# Editing a minibinder against Metschnikowia HD2

The target is the homeodomain transcription factor HD2 from Metschnikowia.

Target sequence: MTKPGRSVATDPGLYTYRDLLLATQLLHTLGLITPEQVKSSDRLDELAEEWFTHKSTLLSRRQNQFPLEIAPTGQQLLKLYENMLEDYVPCATTTDLANRFYFLRVGELESRIAEYKTEFHTLLESTD

Starting binder: KKKKKKSIEEIIEILRQILNPSLVFDVFEYLVLNDGNLSDITDEEEEILFEQAFPFIFDMFLDFFDDEGFDVDDDEVIELFEEVFAEIFEEIR

Structure prediction before any mutation:
Amino acid sequence: MTKPGRSVATDPGLYTYRDLLLATQLLHTLGLITPEQVKSSDRLDELAEEWFTHKSTLLSRRQNQFPLEIAPTGQQLLKLYENMLEDYVPCATTTDLANRFYFLRVGELESRIAEYKTEFHTLLESTD
Amino acid sequence: KKKKKKSIEEIIEILRQILNPSLVFDVFEYLVLNDGNLSDITDEEEEILFEQAFPFIFDMFLDFFDDEGFDVDDDEVIELFEEVFAEIFEEIR
Repeated sequence: MTKPGRSVATDPGLYTYRDLLLATQLLHTLGLITPEQVKSSDRLDELAEEWFTHKSTLLSRRQNQFPLEIAPTGQQLLKLYENMLEDYVPCATTTDLANRFYFLRVGELESRIAEYKTEFHTLLESTD
Repeated sequence: KKKKKKSIEEIIEILRQILNPSLVFDVFEYLVLNDGNLSDITDEEEEILFEQAFPFIFDMFLDFFDDEGFDVDDDEVIELFEEVFAEIFEEIR
């Protein structure tokens, strides 16, 4: 479910932290660090295609965890980025967003790994 | 402790229930994030990092192997675990 005034493509809440991390890392690699740099770039269509076809994103798409069936446009990517800044205060740069998503995703994975261990112990006790 | 020692076949069946594509992928992603950036991964780096997933997963369950009386250094135990891991890996490729 998207927030009011947002499309599916531009709502950060519809993406995994892995996918948002990748998008911000790709922006960072191009040197697009400030919101003004991102907005003024003429490479956003290219980067949106790279994001959509990246191995990490393809994994999300196979798992039905990616909301789009076609690559977003550069303008959709820009709006997604601006919405990330709105949703993740006090992040102000691409670097801030990438760091935020990194720690969020690591935390999720650590929690799931702990849950796998617990499930294993539970199965052992039930098959005793 | 009253339970009967499980056979190797029973252990393998339990492992097949727990070791699924979600677990393997979550561990792989965790290793990638701790070692580098998602944007930098090449096919060569993916292969190397995936090789690290097996010892990490094996260590997750190390206490279980000790509790059931398996020698964690036993080549047969290690080989059986590797076989199950390889089957799951092929499934998720």

All structures and binding effects here are model predictions, not experimental findings.

## Around the target's K55 and L123

How does the binder edit E46Q affect predicted binding?

Result: negligibly, most likely. In the binder's helix 3, E46 forms a salt bridge with the target's K55, which neutral glutamine only grazes. That bridge appears dispensable, and the starting design remains the parent, the best so far.

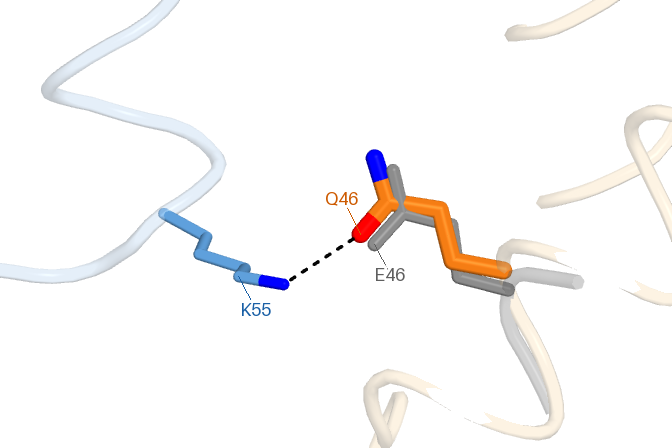
E46Q beside the target's K55, with the old side chain gray, the new one orange and target residues blue. The close-ups each come from a single predicted structure, whose polar contacts are dashed; the text counts only contacts that most of the models share.

True or false: Q17E with D43T costs the binder some predicted binding.

Result: false; it is retained. Position 17, in helix 1, rests on the target's L123 either way. T43 gives up the aspartate's salt bridge to the target's K55, again suggesting that no single bridge there is essential.

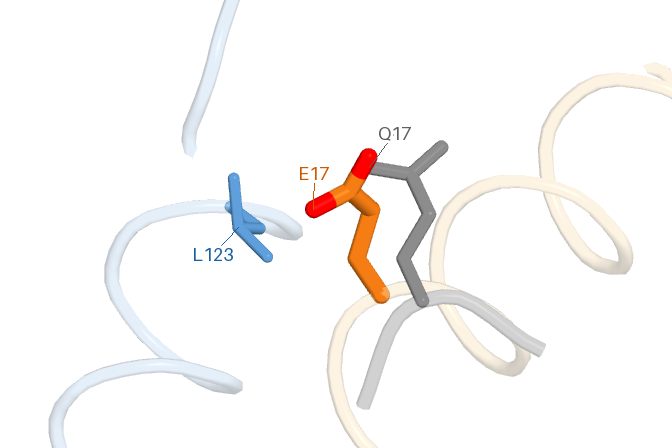
Q17E and the target's L123.

## Helix 2 and the target face it covers

Is the E29R variant predicted to hold the target as well as the parent?

Result: no, far less well. The binder's E29 packs against the target's R18, R105 and L109, forming salt bridges with the arginines. The variant has no reliable pose, plausibly because it puts positive charge between positive neighbours.

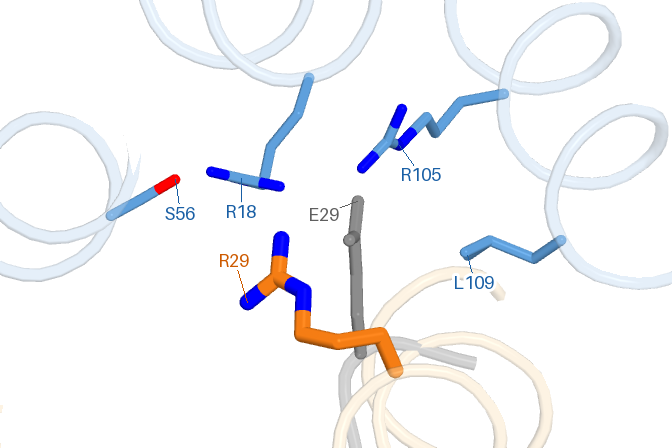
E29R overlaid on the parent's pose, with the target's R18, S56, R105 and L109.

Should E29I with F56Y be considered a predicted downgrade?

Result: yes, a large one, with no dependable pose. Isoleucine cannot replace E29's salt bridges, while the binder's F56 only brushes the target's I113 in the parent. Losing the acid is the likelier cause, though the edits are not separated.

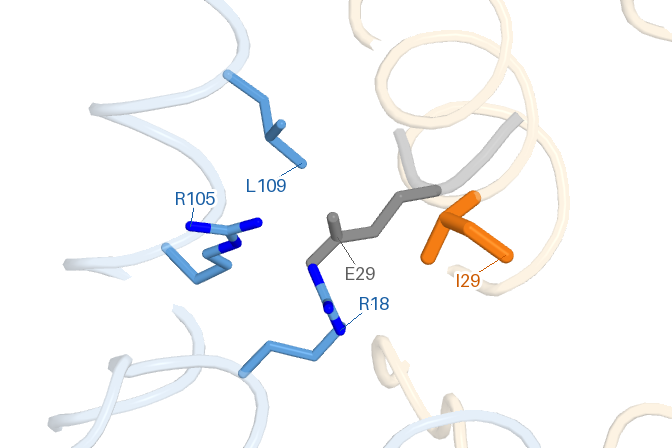
E29I overlaid on the parent's pose, with the target's R18, R105 and L109.

Does the Y30E and F64Y variant outperform the parent in modelled binding?

Result: no, it falls far short, and its placement is uncertain. The binder's Y30 lies against the target's L109, E110 and I113 and hydrogen-bonds to E110. Glutamate would remove that ring and set acid beside acid. F64Y may also contribute, adding a hydroxyl where helix 3 meets the target's F120 and L124.

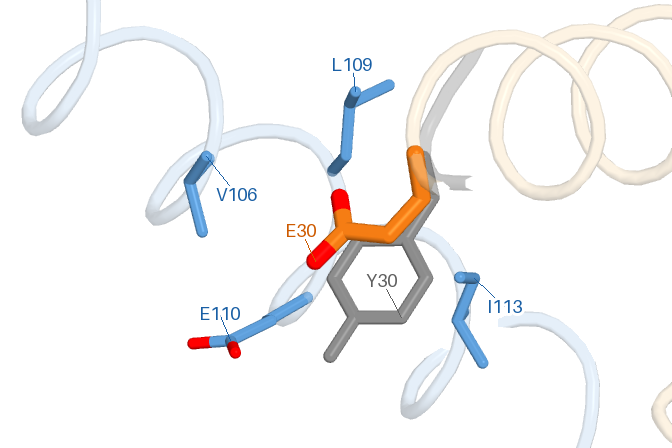
Y30E overlaid on the parent's pose, with the target's V106, L109, E110 and I113.

What verdict does D26A earn?

Result: neutral; predicted binding is flat. The binder's D26 makes a salt bridge to the target's R112, hydrogen-bonds to Y116 and packs against L109 and Y116. Alanine only skims this surface, and the binder's S22 loses its backbone hydrogen bond to Y116. The contacts do not explain why this costs so little.

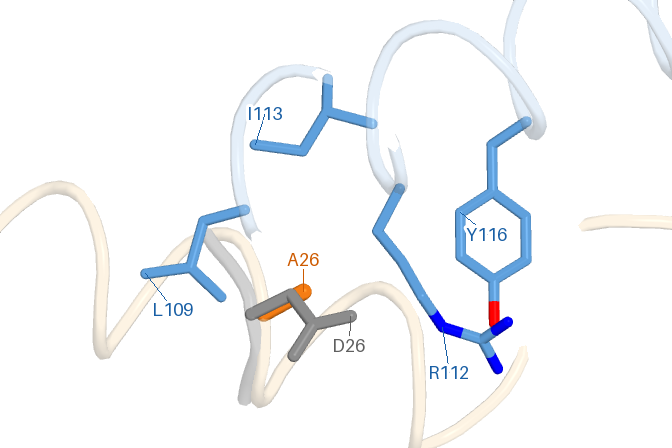
D26A with the target's L109, R112, I113 and Y116.

What is the impact of L33Q on predicted binding?

Result: strongly negative, most likely. The binder's L33 nestles against the target's Y102, R105 and V106, with a backbone hydrogen bond to Y102. With glutamine, no convincing pose emerges, suggesting that this site needs a nonpolar side chain.

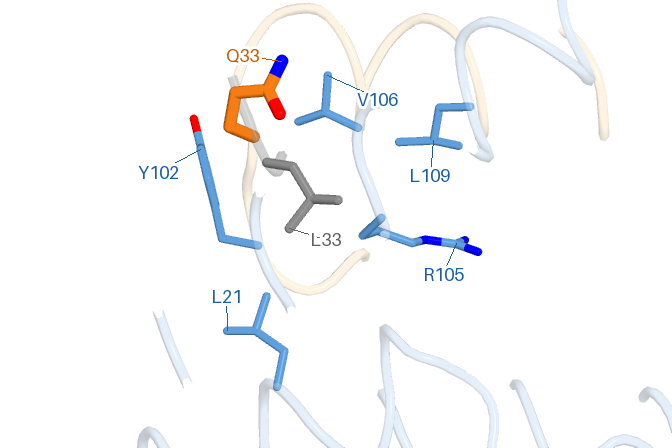
L33Q with the target's L21, Y102, R105, V106 and L109.

True or false: F25M with E29N weakens predicted binding.

Result: true, and severely; the variant cannot be placed with confidence. The binder's F25 leans on the target's L59, and methionine keeps its hydrophobic character. Asparagine lacks E29's charge and reach toward the target's arginines, making it the stronger suspect.

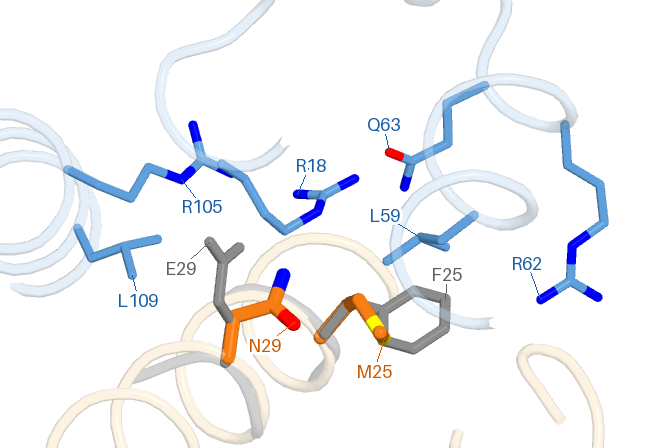
E29N and F25M overlaid on the parent's pose, with the target's R18, L59, R62, Q63, R105 and L109.

Is the N34K variant expected to hold on as well as the parent?

Result: yes, and even better. Either side chain only grazes the target's Y102. In the adjoining binder loop, S39 gains a backbone hydrogen bond to the target's H54 while L38 loses one to Q25, a swap that does not clearly explain the gain. N34K is carried forward.

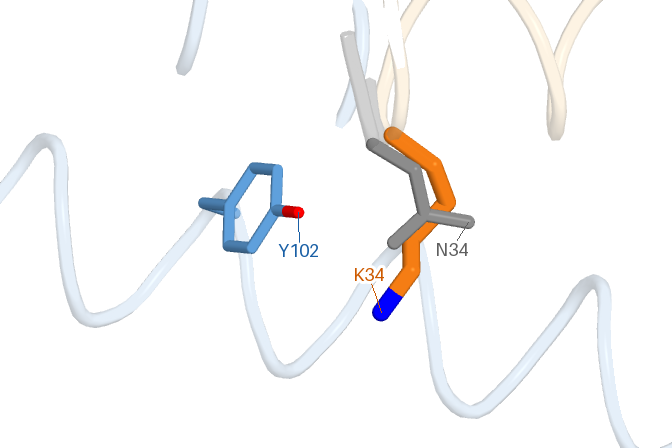
N34K beside the target's Y102.

## The target's C-terminal end and the binder's periphery

Is F64A with F70Y a predicted downgrade?

Result: no, an upgrade. The binder's F64 packs against the target's F120 and L124, whereas the smaller A64 sits against K117, F120 and H121. In the following loop, Y70 settles on L124, where F70 has no lasting contact. Removing bulk may let this end fit more closely, though neither edit can be credited alone. Both join the parent.

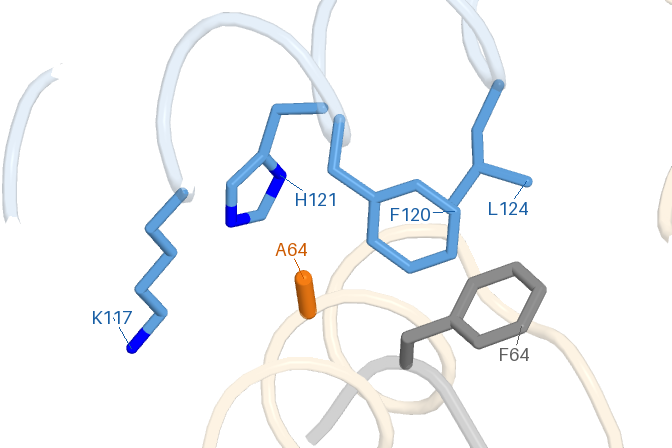
F64A with the target's K117, F120, H121 and L124.

Does Q52K with E82S outperform the parent in predicted binding?

Result: no, they perform alike. These positions, in binder helices 3 and 4, make no persistent target contact before or after, which probably explains their tolerance. The parent stays.

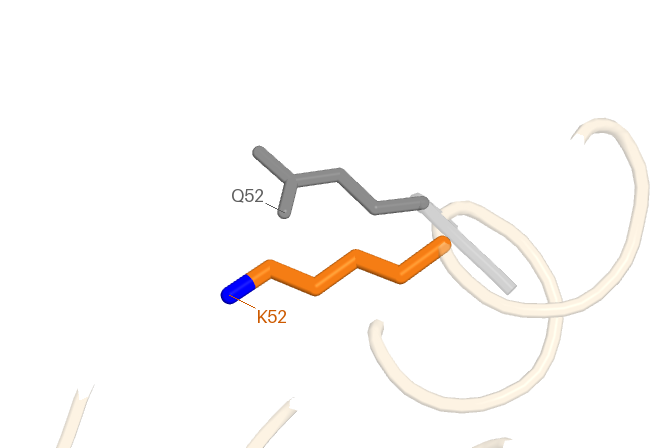
Q52K, with no target residue near enough to draw.

What is the verdict on I18A with R93Q?

Result: neutral; modelled binding holds level. In helix 1, I18 contacts the target's E119 and L123, while alanine meets F120 instead, perhaps compensating. The binder's last residue, 93, has no stable contact in either form.

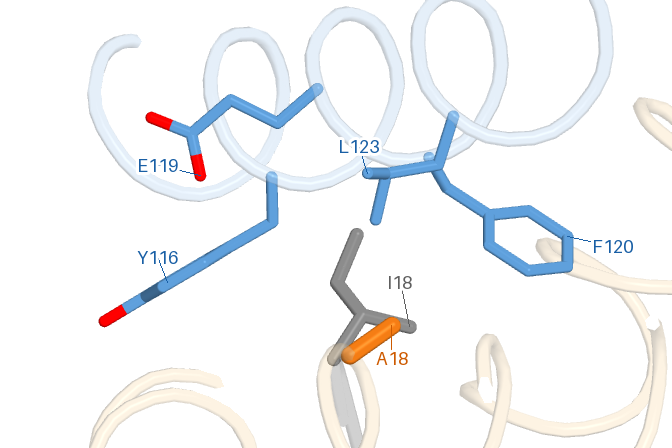
I18A with the target's Y116, E119, F120 and L123.

How does E29N with F61Q affect predicted binding?

Result: very negatively, most likely. N29 still touches the target's L109, but the salt bridges to R18 and R105 are gone. The binder's L38 and S39 also lose their backbone hydrogen bonds to the target's Q25. Q61 keeps phenylalanine's contact with the target's F120, though its polarity may add to the cost. The loss fits the earlier replacements of E29.

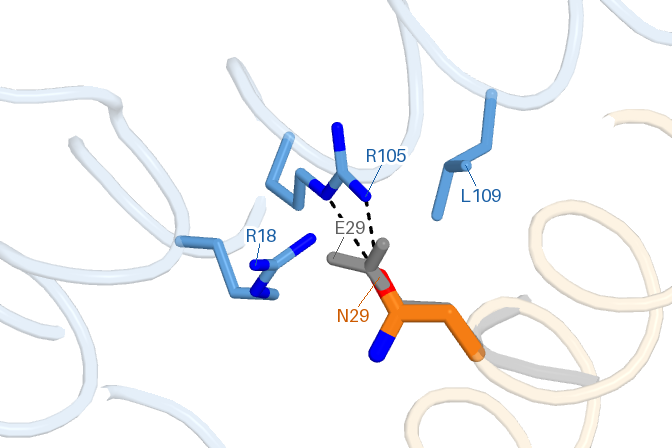
E29N with the target's R18, R105 and L109.

True or false: F65N with D67E sacrifices predicted binding.

Result: false; it is about unchanged. In helix 3, N65 largely gives up phenylalanine's packing on the target's L124. E67 keeps aspartate's contact with the target's H121 and adds a hydrogen bond to it. The effects may cancel, or both may be small.

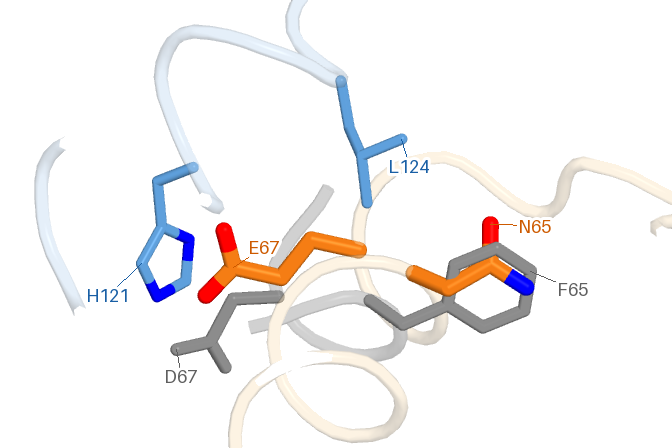
D67E and F65N with the target's H121 and L124.

Is the Q17I and F81I variant predicted to grip as well as the parent?

Result: yes, and better still. The binder's Q17 now only brushes the target's E119 and L123, whereas isoleucine packs against L123, a natural hydrophobic match. I81 drops phenylalanine's contact with the target's F120, while the binder's L23 gains one. S22 and L23 also recover backbone hydrogen bonds to the target's Y116. The gain belongs to the pair, and both are carried forward.

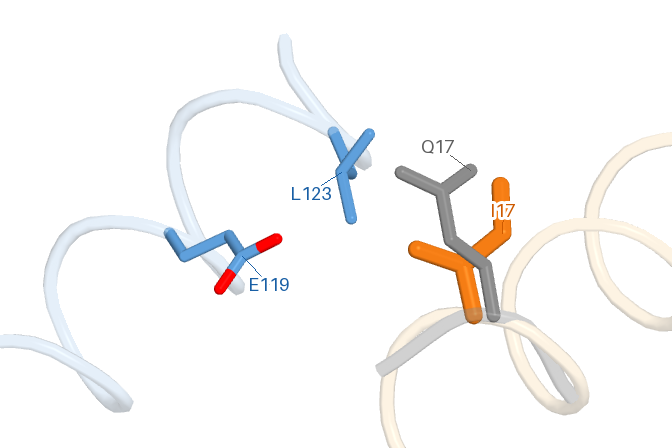
Q17I with the target's E119 and L123.

Does D67A with R93Q count as a predicted downgrade?

Result: yes, a downgrade. The binder's D67 rests against the target's H121, which alanine scarcely reaches. Position 93 stays off the interface, and R93Q was tolerated alongside I18A, so D67A is the likelier cause.

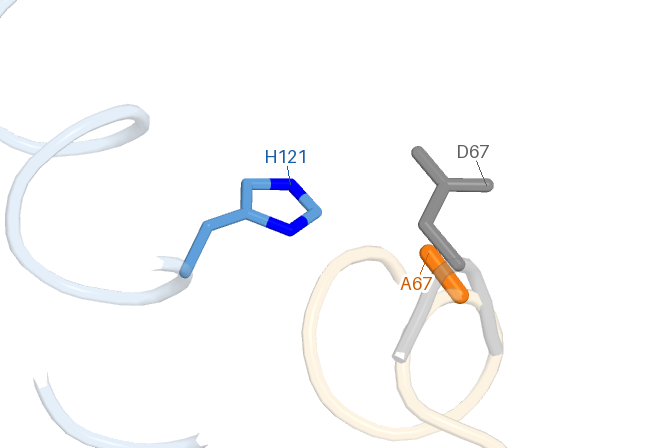
D67A beside the target's H121.

Does I14V with E83P outperform the parent in modelled binding?

Result: no, it underperforms. The binder's I14 packs against the target's L123 and L124, while the shorter valine meets F120 and L123. The binder's L23 and M60 lose contact with F120, and F61 with L124. Position 83 has no lasting target contact, but proline could disrupt helix 4, so either edit may be responsible.

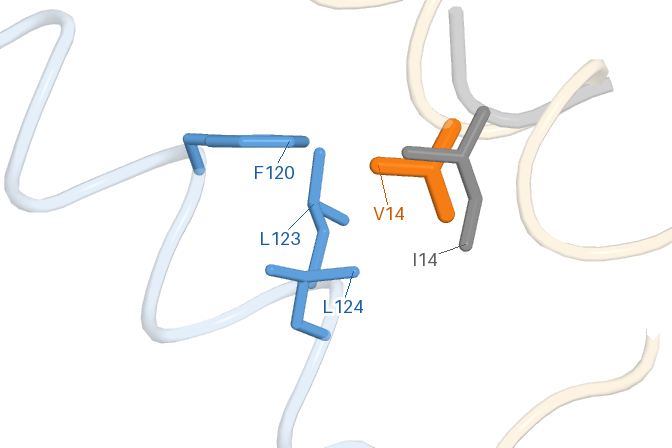
I14V with the target's F120, L123 and L124.

What verdict does F25S get?

Result: neutral; predicted binding is flat. In this parent, the binder's F25 has no consistent target contact, and serine only grazes the target's Q63. The ring seems unnecessary, which points further toward E29N as the problem in the F25M step. The edit is not kept.

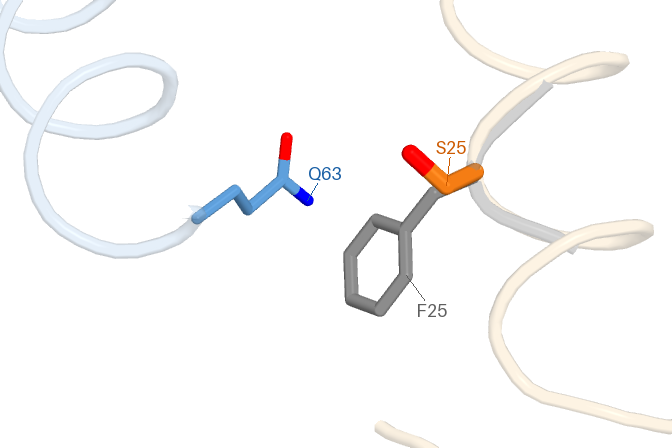
F25S near the target's Q63.

## What this target wants

The best design carries Q17I, N34K, F64A, F70Y and F81I. It is predicted to bind far better than the start, with a confidently modelled interface.

Final binder: KKKKKKSIEEIIEILRIILNPSLVFDVFEYLVLKDGNLSDITDEEEEILFEQAFPFIFDMFLDAFDDEGYDVDDDEVIELIEEVFAEIFEEIR

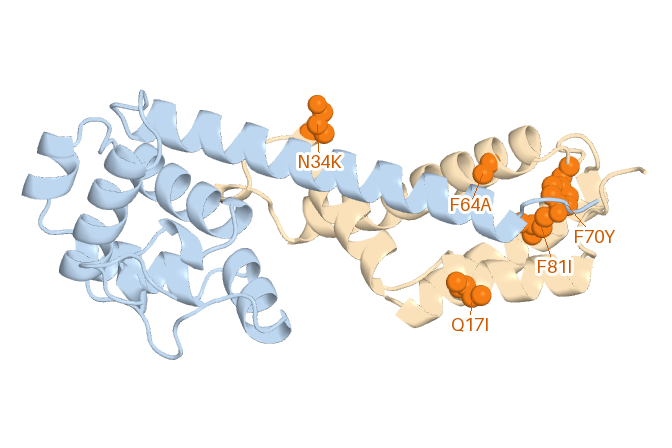
The final complex, with the target pale blue, the binder pale orange and side chains that differ from the start as orange spheres.

The predictions favor a binder anchored by helix 2. They favor glutamate at 29, facing the target's R18 and R105, and a nonpolar side chain such as leucine at 33, against Y102, R105 and V106. Tyrosine at 30 appears to suit the target's L109, E110 and I113, although it is only changed in a pair. Lysine at 34 helps for unclear reasons.

Around the target's F120, L123 and L124, the predictions favor well-fitted hydrophobic packing over sheer bulk: binder A64 together with Y70, and I17 together with I81. Aspartate or glutamate at 67 seems to suit the target's H121. Binder positions 25, 26 and 46 tolerate the edits tried alone, as do 18, 43, 52, 65 and 82 in pairs.

Above all, the predictions argue against removing or reversing the charge at 29, or putting polar glutamine at 33. More tentatively, they disfavor an acid at 30, alanine at 67, and shortening I14 while putting proline in helix 4.